# Fitting a minibinder to a tautomerase-like protein

How does a small protein hold on to a surface that is part grease and part charge? The site in question mixes leucines, valines and glycines, which offer nonpolar surface and exposed backbone, with arginines whose charged tips need water or a polar partner. It belongs to a tautomerase cis-CaaD-like domain-containing protein from the leotiomyceta fungi.

The target sequence, possibly one domain of the full protein, is: MPLWLIFHPEGTFETPQDKQALTADITSLYTGGGLPPFYVVVQFITQPLSHIFVGGKNPSPDKPFIRFAVDHLAVHFGDDGARKLRVINRLDDLIKPHVADKGYDWEFHIDETPRELWKINGFIPPPHGSEAEKTWAKENKASEWAGKP

The starting binder, with 73 residues and two main helices, is: PRLSDMTDAEASALFDYLLPVLRRVERRRERAARRGASAEEIDALDAEIERLEERLRRIFDYQMGLDDEDAAQ

This is the structural model for those sequences.
Amino acid sequence: MPLWLIFHPEGTFETPQDKQALTADITSLYTGGGLPPFYVVVQFITQPLSHIFVGGKNPSPDKPFIRFAVDHLAVHFGDDGARKLRVINRLDDLIKPHVADKGYDWEFHIDETPRELWKINGFIPPPHGSEAEKTWAKENKASEWAGKP
Amino acid sequence: PRLSDMTDAEASALFDYLLPVLRRVERRRERAARRGASAEEIDALDAEIERLEERLRRIFDYQMGLDDEDAAQ
Repeated sequence: MPLWLIFHPEGTFETPQDKQALTADITSLYTGGGLPPFYVVVQFITQPLSHIFVGGKNPSPDKPFIRFAVDHLAVHFGDDGARKLRVINRLDDLIKPHVADKGYDWEFHIDETPRELWKINGFIPPPHGSEAEKTWAKENKASEWAGKP
Repeated sequence: PRLSDMTDAEASALFDYLLPVLRRVERRRERAARRGASAEEIDALDAEIERLEERLRRIFDYQMGLDDEDAAQ
């Protein structure tokens, strides 16, 4: 369900401990909500400072810029502004200790992908809250299930 | 108290409080199973886990905009 692409310059998130700390917080959020652990994909993409432009300029080495591209597959808010605000506030609270405490600038956004455009190992993922999703969470793997479209 | 009556900060605080509690009960269940605990003890731990999971799930769905509106279909 969640894909997190974390674009960061060299010199940030360089240690396994830094990567692991952020990844643990992300993973705990979604698995605490009952999602299968294997749904949570976090990828750190290290970039040279010279490859990052904000407002047409490279950020200062003293103020690195971190960009989070988050995709929530099978989530659709429509015009529900209150739900959107709850989501971005929750993710902001999760991200902030890992960037603000280090003096970094950061920006994130959340894309939505319809459930119908999502597959894992050739399987269509089950509806959220279904018994099949609970089985996938317990087994930590995708498997065949009834009631597919 | 309804989740809709909570601020985002209150909901996040409750989630952050309950998750470690769930993880601790899960570890107790695992240890109990390894030592061959009675079915009654395992069932009690499983019931507590289920209660905690449901509470955490409701907060998560509320904050992520996944509340039961679509699940009722």

Every structure and every verdict on binding here comes from a computed model of the interface, not from measurement. Each step makes one or two substitutions in the current lead, meaning the best design so far, and is compared with it.

## The helices and their flanking loops

What does R57F do in the binder's second helix? The predicted effect is negative. Binder R57 only grazes target G32 and G33, whereas phenylalanine rests against target H128 and G129. Elsewhere, binder M64 gains contact with target V87, and binder D67 makes a backbone hydrogen bond with target A74. However, binder F60 loses target L29, and binder Q63 and M64 both let go of target R90. Those losses seem to outweigh the gains, and the starting design remains the current lead.

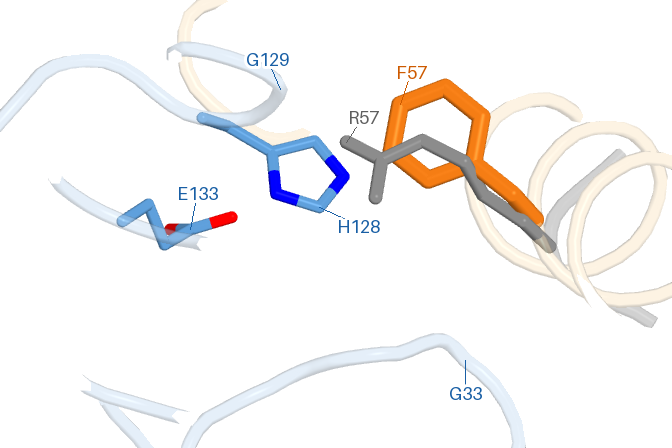
R57F is shown with the old side chain in gray, the new one in orange, and target G33, H128, G129 and E133 in blue. Throughout, dashed lines are the polar contacts of just the one model drawn; the description keeps to bonds found in a majority of the models.

How does F15A+L19M fare in the first helix? Predicted affinity decreases sharply. In the current lead, binder F15 lies against target L29 and G32, and binder L19 against target S28 and G32. The variant cannot be placed reliably on the target. Removing the aromatic ring plausibly leaves this patch poorly covered, though the methionine may share the blame.

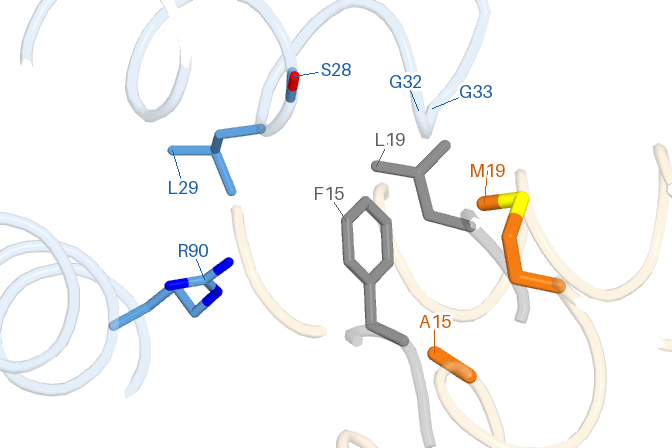
F15A+L19M is shown with target S28, L29, G32, G33 and R90.

What about S12T+D67A, in the first helix and the tail after the second? The modelled interaction gets stronger. Binder S12 hardly reaches target R90, while threonine, with its extra methyl group, settles against it. Binder position 67 trades a salt bridge with target R83 for a backbone hydrogen bond to target R86. Binder D8 no longer rests on target R86, nor binder M64 on target L29. Either substitution could be responsible for the gain, and both are carried forward in the new current lead.

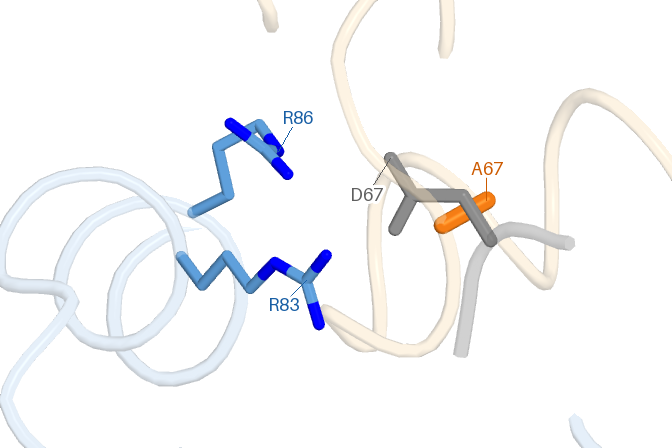
D67A is shown with target R83 and R86.

What happens with F15M+Y62L, one substitution in each helix? The pair is predicted to be severely damaging. It replaces the binder ring that covers target L29 and G32, along with the tyrosine that lies against target R86 and makes a backbone hydrogen bond to it. No trustworthy bound arrangement emerges. Flat rings can suit both glycine backbone and arginine side chains, so being hydrophobic may not be enough at one or both positions.

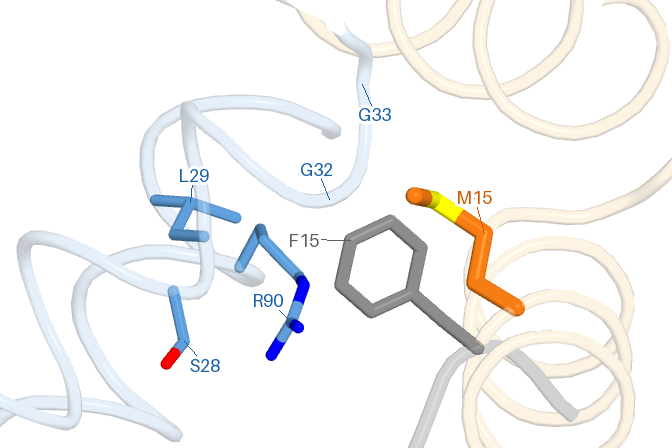
F15M is shown with target S28, L29, G32, G33 and R90.

Does P1M, at the binder's N-terminus, make a difference? It is predicted to be neutral. Neither proline nor methionine keeps any contact with the target, and the current lead retains its proline.

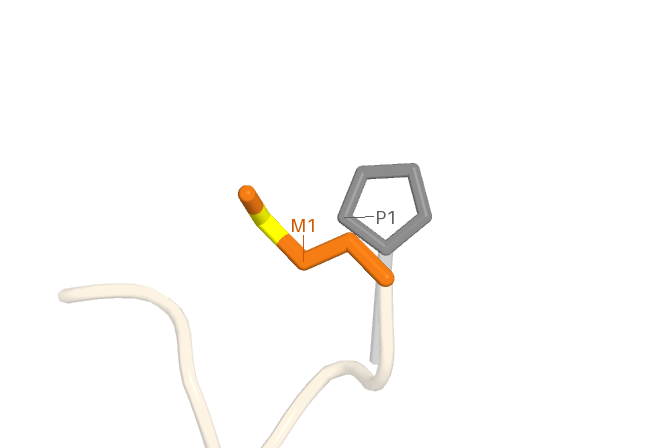
P1M is shown with no target residue close enough to draw.

How does the interface respond to L19F+L56Y, which gives each helix another ring? The modelled interaction gets much weaker. Binder F19 touches target S28, L29 and L94, where leucine touches S28 and G32. Binder L56 only skims target G32, but tyrosine covers target L29, G32 and G33 and hydrogen bonds to the L29 backbone.

The whole binder also shifts. Its F15 leaves target G32 and meets R90, its R23 swaps a hydrogen bond to target T31 for contact with A24 and a salt bridge with D25, and its F60 loses target L29. The added bulk probably pushes the helices out of a better fit.

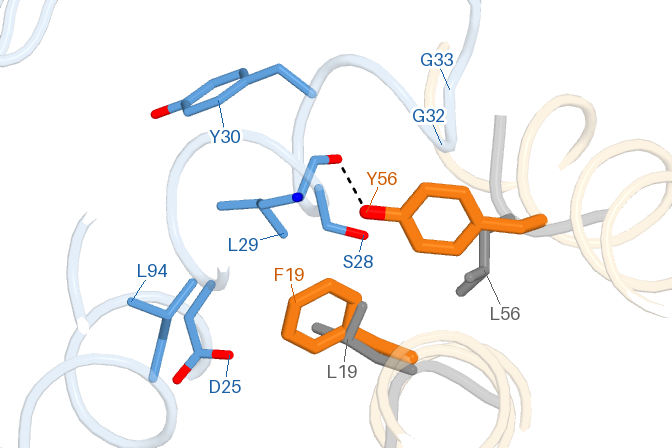
L19F+L56Y is shown with the old binder laid onto the new pose, beside target D25, S28, L29, G32, G33 and L94.

## Where the second helix meets the tail

What comes of D61L+G65E, on either side of the helix's end? The predicted effect is strongly negative. Binder D61 hydrogen bonds to target H128, whereas leucine simply leans on it. Binder G65 makes a backbone hydrogen bond to target R83, while glutamate contacts target F77, R83 and V87 and forms salt bridges with R83 and R86. Binder M64 regains target L29, and binder D68 loses both a salt bridge with target R83 and an unfavorable approach to target D80. These contacts do not readily explain so large a drop.

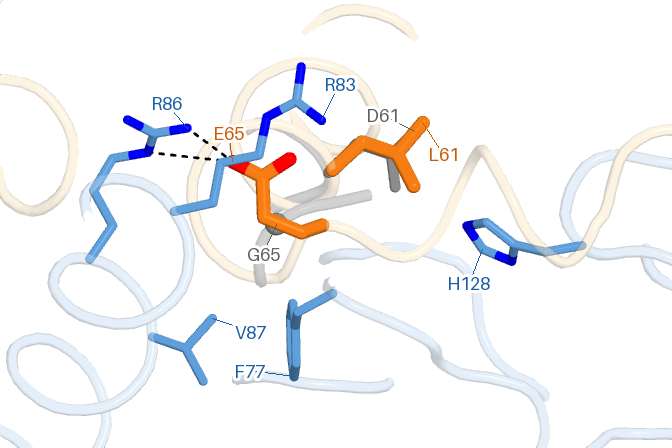
D61L+G65E is shown with target F77, R83, R86, V87 and H128.

And F60V+G65D, in the same stretch? This pair is predicted to be highly deleterious. Binder F60 normally nestles among target L29, Y30, G33 and L35, and the variant's position on the target is uncertain. Valine may be too small to fill that space, and aspartate may restrict the turn at binder position 65, but this step cannot separate the two.

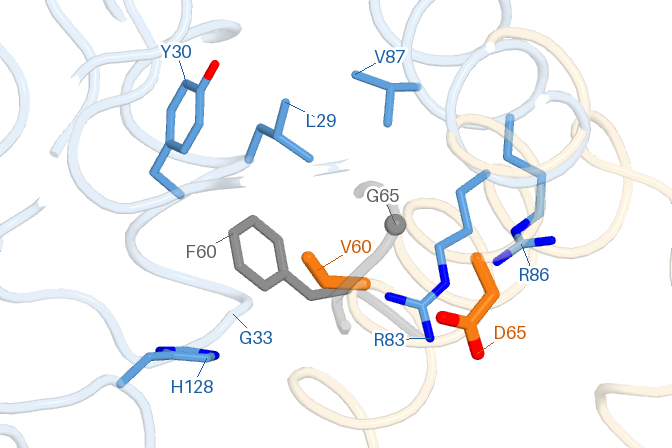
F60V+G65D is laid onto the earlier design's pose, with target L29, Y30, G33, R83, R86, V87 and H128.

## Along the first helix

What is the effect of Y17F, which removes a hydroxyl group? Predicted affinity is essentially unchanged. Neither ring has a lasting contact with the target, and the substitution is not kept.

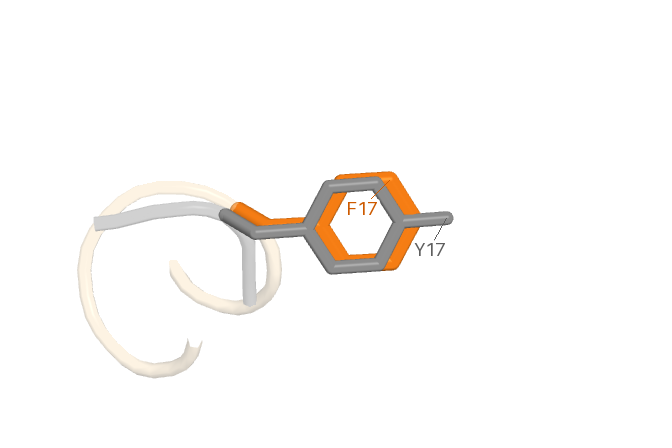
Y17F is shown without target residues, none being near enough.

How does the charge reversal D16K turn out? Predicted affinity increases. Binder D16 forms a salt bridge with target R90 in the starting design, but in the current lead it only brushes that arginine. Lysine instead forms a salt bridge with target D93. The likely explanation is that little is given up, while a long, positive side chain reaches an acidic partner among the arginines. D16K joins S12T and D67A in the current lead.

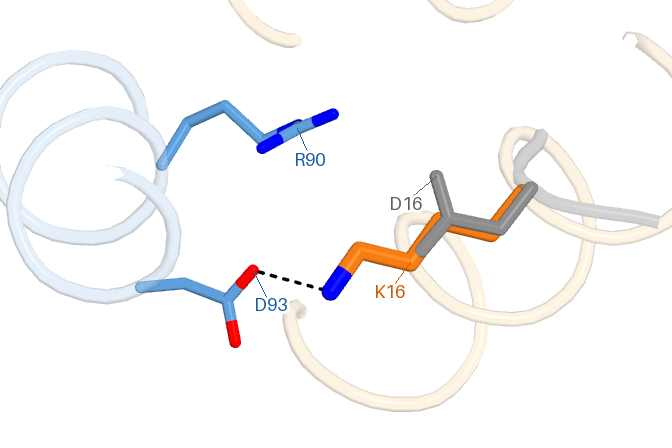
D16K is shown with target R90 and D93.

What does R23V do, two turns farther along? The modelled interaction gets weaker. Binder R23 hydrogen bonds to target T31, whereas the short, nonpolar valine finds no stable partner. Binder L19 also loses touch with target G32, suggesting that the arginine helps seat this part of the helix.

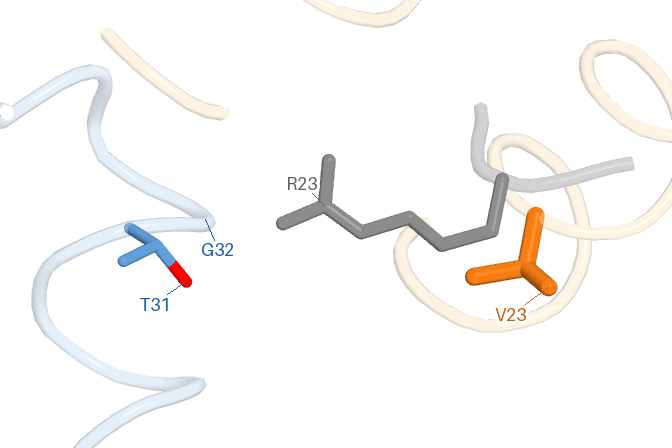
R23V is shown with target T31 and G32.

Does E30D+Q73D, in the first helix and at the C-terminus, change anything? The pair is predicted to be tolerated, with no clear gain. Neither binder position engages the target consistently before or after, and the current lead stays as it is.

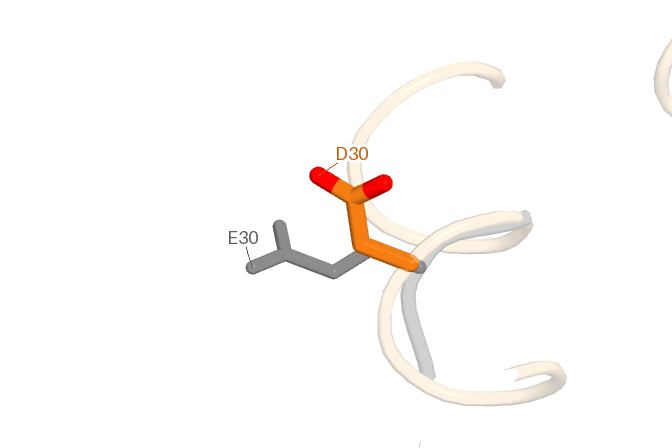
E30D is shown with no target residue within drawing range.

## Across both helices and the tail

What follows from F15L+Q63M, which alters both helices? Predicted affinity decreases greatly. Besides the ring over target L29 and G32, this removes binder Q63, which lies along target R90, hydrogen bonds to it, and shares a backbone hydrogen bond with target V87. The variant has no dependable placement. Methionine cannot reproduce the amide's hydrogen bonding, and leucine covers less surface than phenylalanine, so either loss could matter.

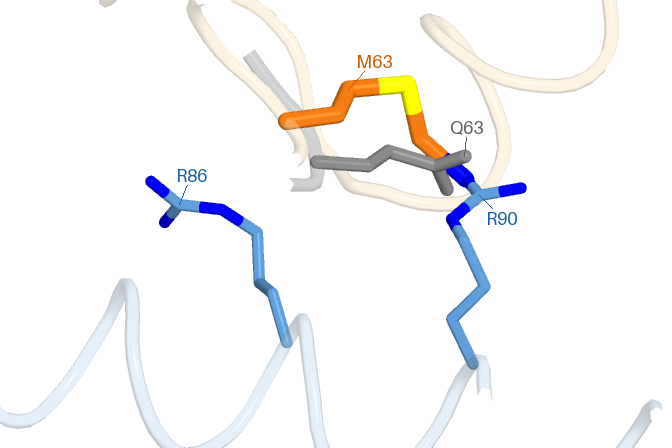
Q63M is shown with target R86 and R90.

How does F60Q+A67F fare, taking a ring from the second helix and adding one to the tail? It is predicted to be very damaging. A polar amide replaces the binder ring among target L29, Y30, G33 and L35, and a bulky group replaces binder A67, which by now only grazes target R83 and R86. The resulting complex is too uncertain to read. Lost nonpolar contact is a plausible cause, although crowding at the tail could contribute.

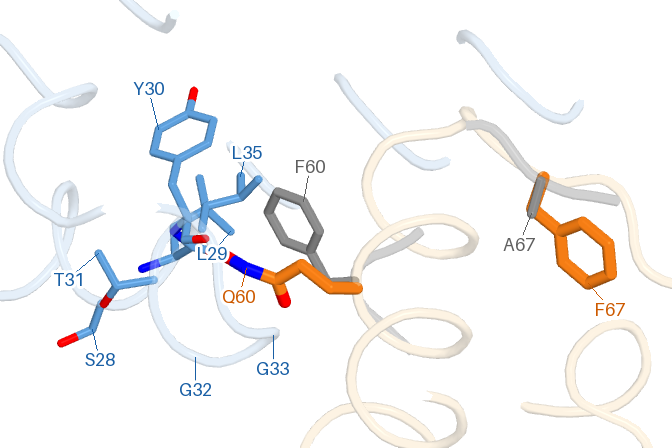
F60Q+A67F is shown with target S28 through G33 and L35.

What does E30D do by itself? The predicted effect is neutral. Shortening this acidic side chain in the first helix leaves it without a regular target partner, as before, and the substitution is not adopted.

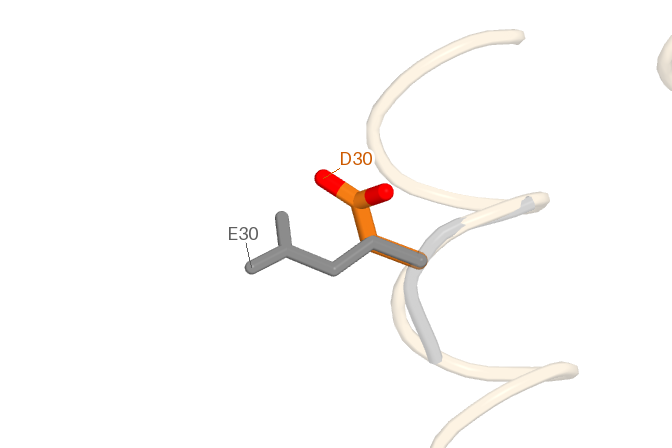
E30D is shown alone, as no target residue is close enough.

And F60D by itself, in the second helix? The modelled interaction gets far weaker. With aspartate in place of the ring that contacts target L29, Y30, G33 and L35, no convincing binding mode remains. This time the effect belongs to binder position 60 alone. A need for a large nonpolar side chain would fit the valine and glutamine variants too, and burying a charge would bring an additional cost.

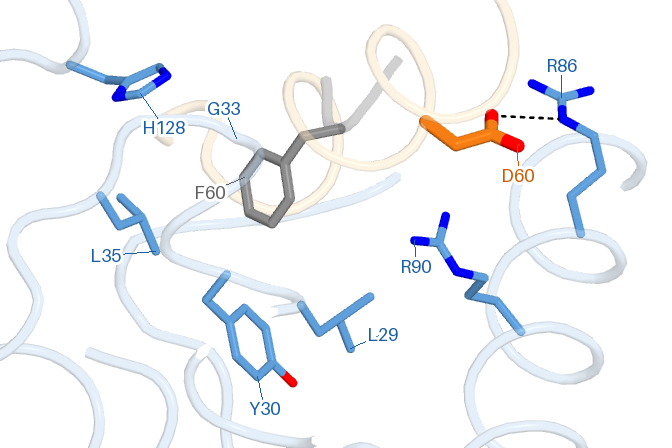
F60D is shown with target L29, Y30, G33, L35, R86, R90 and H128.

Does Q73D matter on its own? Predicted affinity stays about level. The binder's last residue makes no persistent contact with the target as either an amide or an acid, and the current lead keeps glutamine.

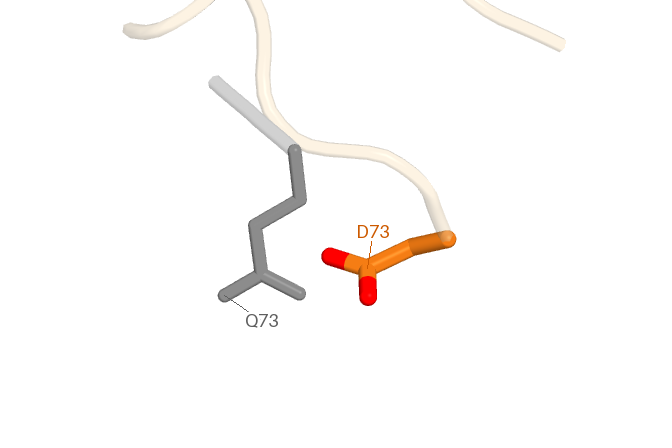
Q73D is shown with the old binder laid onto the new pose and no target residue near enough to draw.

What happens with G65T, just past the second helix? It is predicted to be deleterious. Threonine keeps the backbone hydrogen bond to target R83 and adds contact with target V75. Binder F60 also reaches target V75, and binder D8 meets target R86. Next door, however, binder L66 gives up its hold on target V75 and H128 and makes a backbone hydrogen bond with target H76. Glycine may allow a turn that positions this leucine well, which would also fit the paired steps with glutamate and aspartate here.

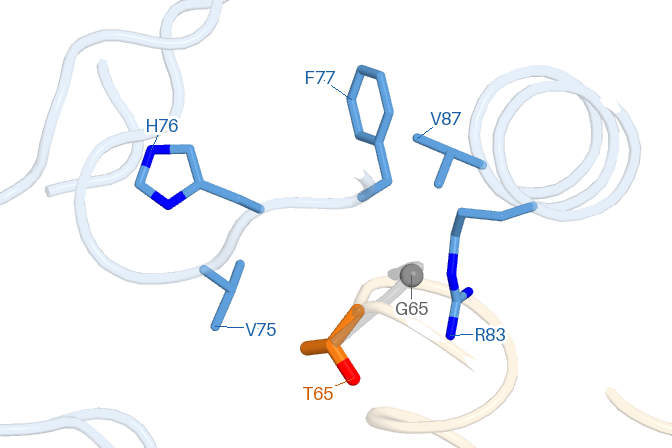
G65T is shown with target V75, H76, F77, R83 and V87.

How does the first helix take A13G? The substitution is predicted to be tolerated but brings no advantage, so it is left out. Glycine generally favors helices less than alanine does, but neither residue holds a contact with the target here.

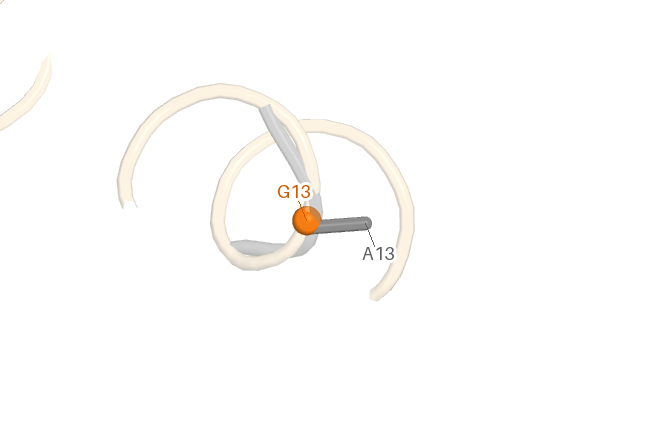
A13G is shown with no target residue close enough to include.

## The interface as a whole

The best design carries S12T+D16K+D67A, and its modelled interaction is far stronger than that of the starting design, with a confidently predicted interface.

Its sequence is: PRLSDMTDAEATALFKYLLPVLRRVERRRERAARRGASAEEIDALDAEIERLEERLRRIFDYQMGLADEDAAQ

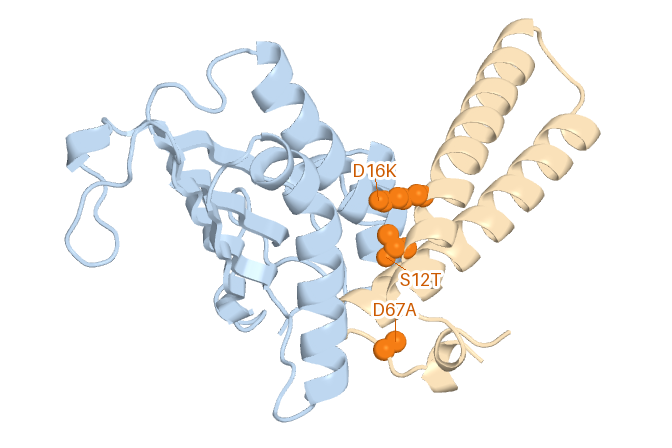
The whole final complex is shown with the target in pale blue, the binder in pale orange, and side chains that differ from the start as orange spheres.

The predictions favor well-fitted nonpolar cover for the target's stretch from S28 to L35, supplied by binder F60, F15 and L19. The case for a large hydrophobic side chain is clearest at position 60, since F15 and L19 change only alongside other substitutions. At the edge of this patch, binder R23 provides a long hydrogen bond donor for target T31.

Along the target's arginine-rich helix, the predictions favor lysine at binder position 16 to pair with target D93, and threonine at 12, against target R90, together with alanine at 67. The best design also keeps binder Y62 against target R86, Q63 hydrogen bonded to target R90, and M64 against target R90 and L91. Around the turn into the tail, binder D61 hydrogen bonds to target H128, glycine is favored at 65, L66 covers target V75 and H128, and D68 pairs with target R83.

The predictions argue against small or polar residues at binder position 60, a short nonpolar one at 23, a side chain at 65, and extra rings at 19 and 56 together. They also suggest caution about removing the ring at 15. On this target, new contacts tend not to raise predicted affinity when they dislodge the ones that already seat the binder.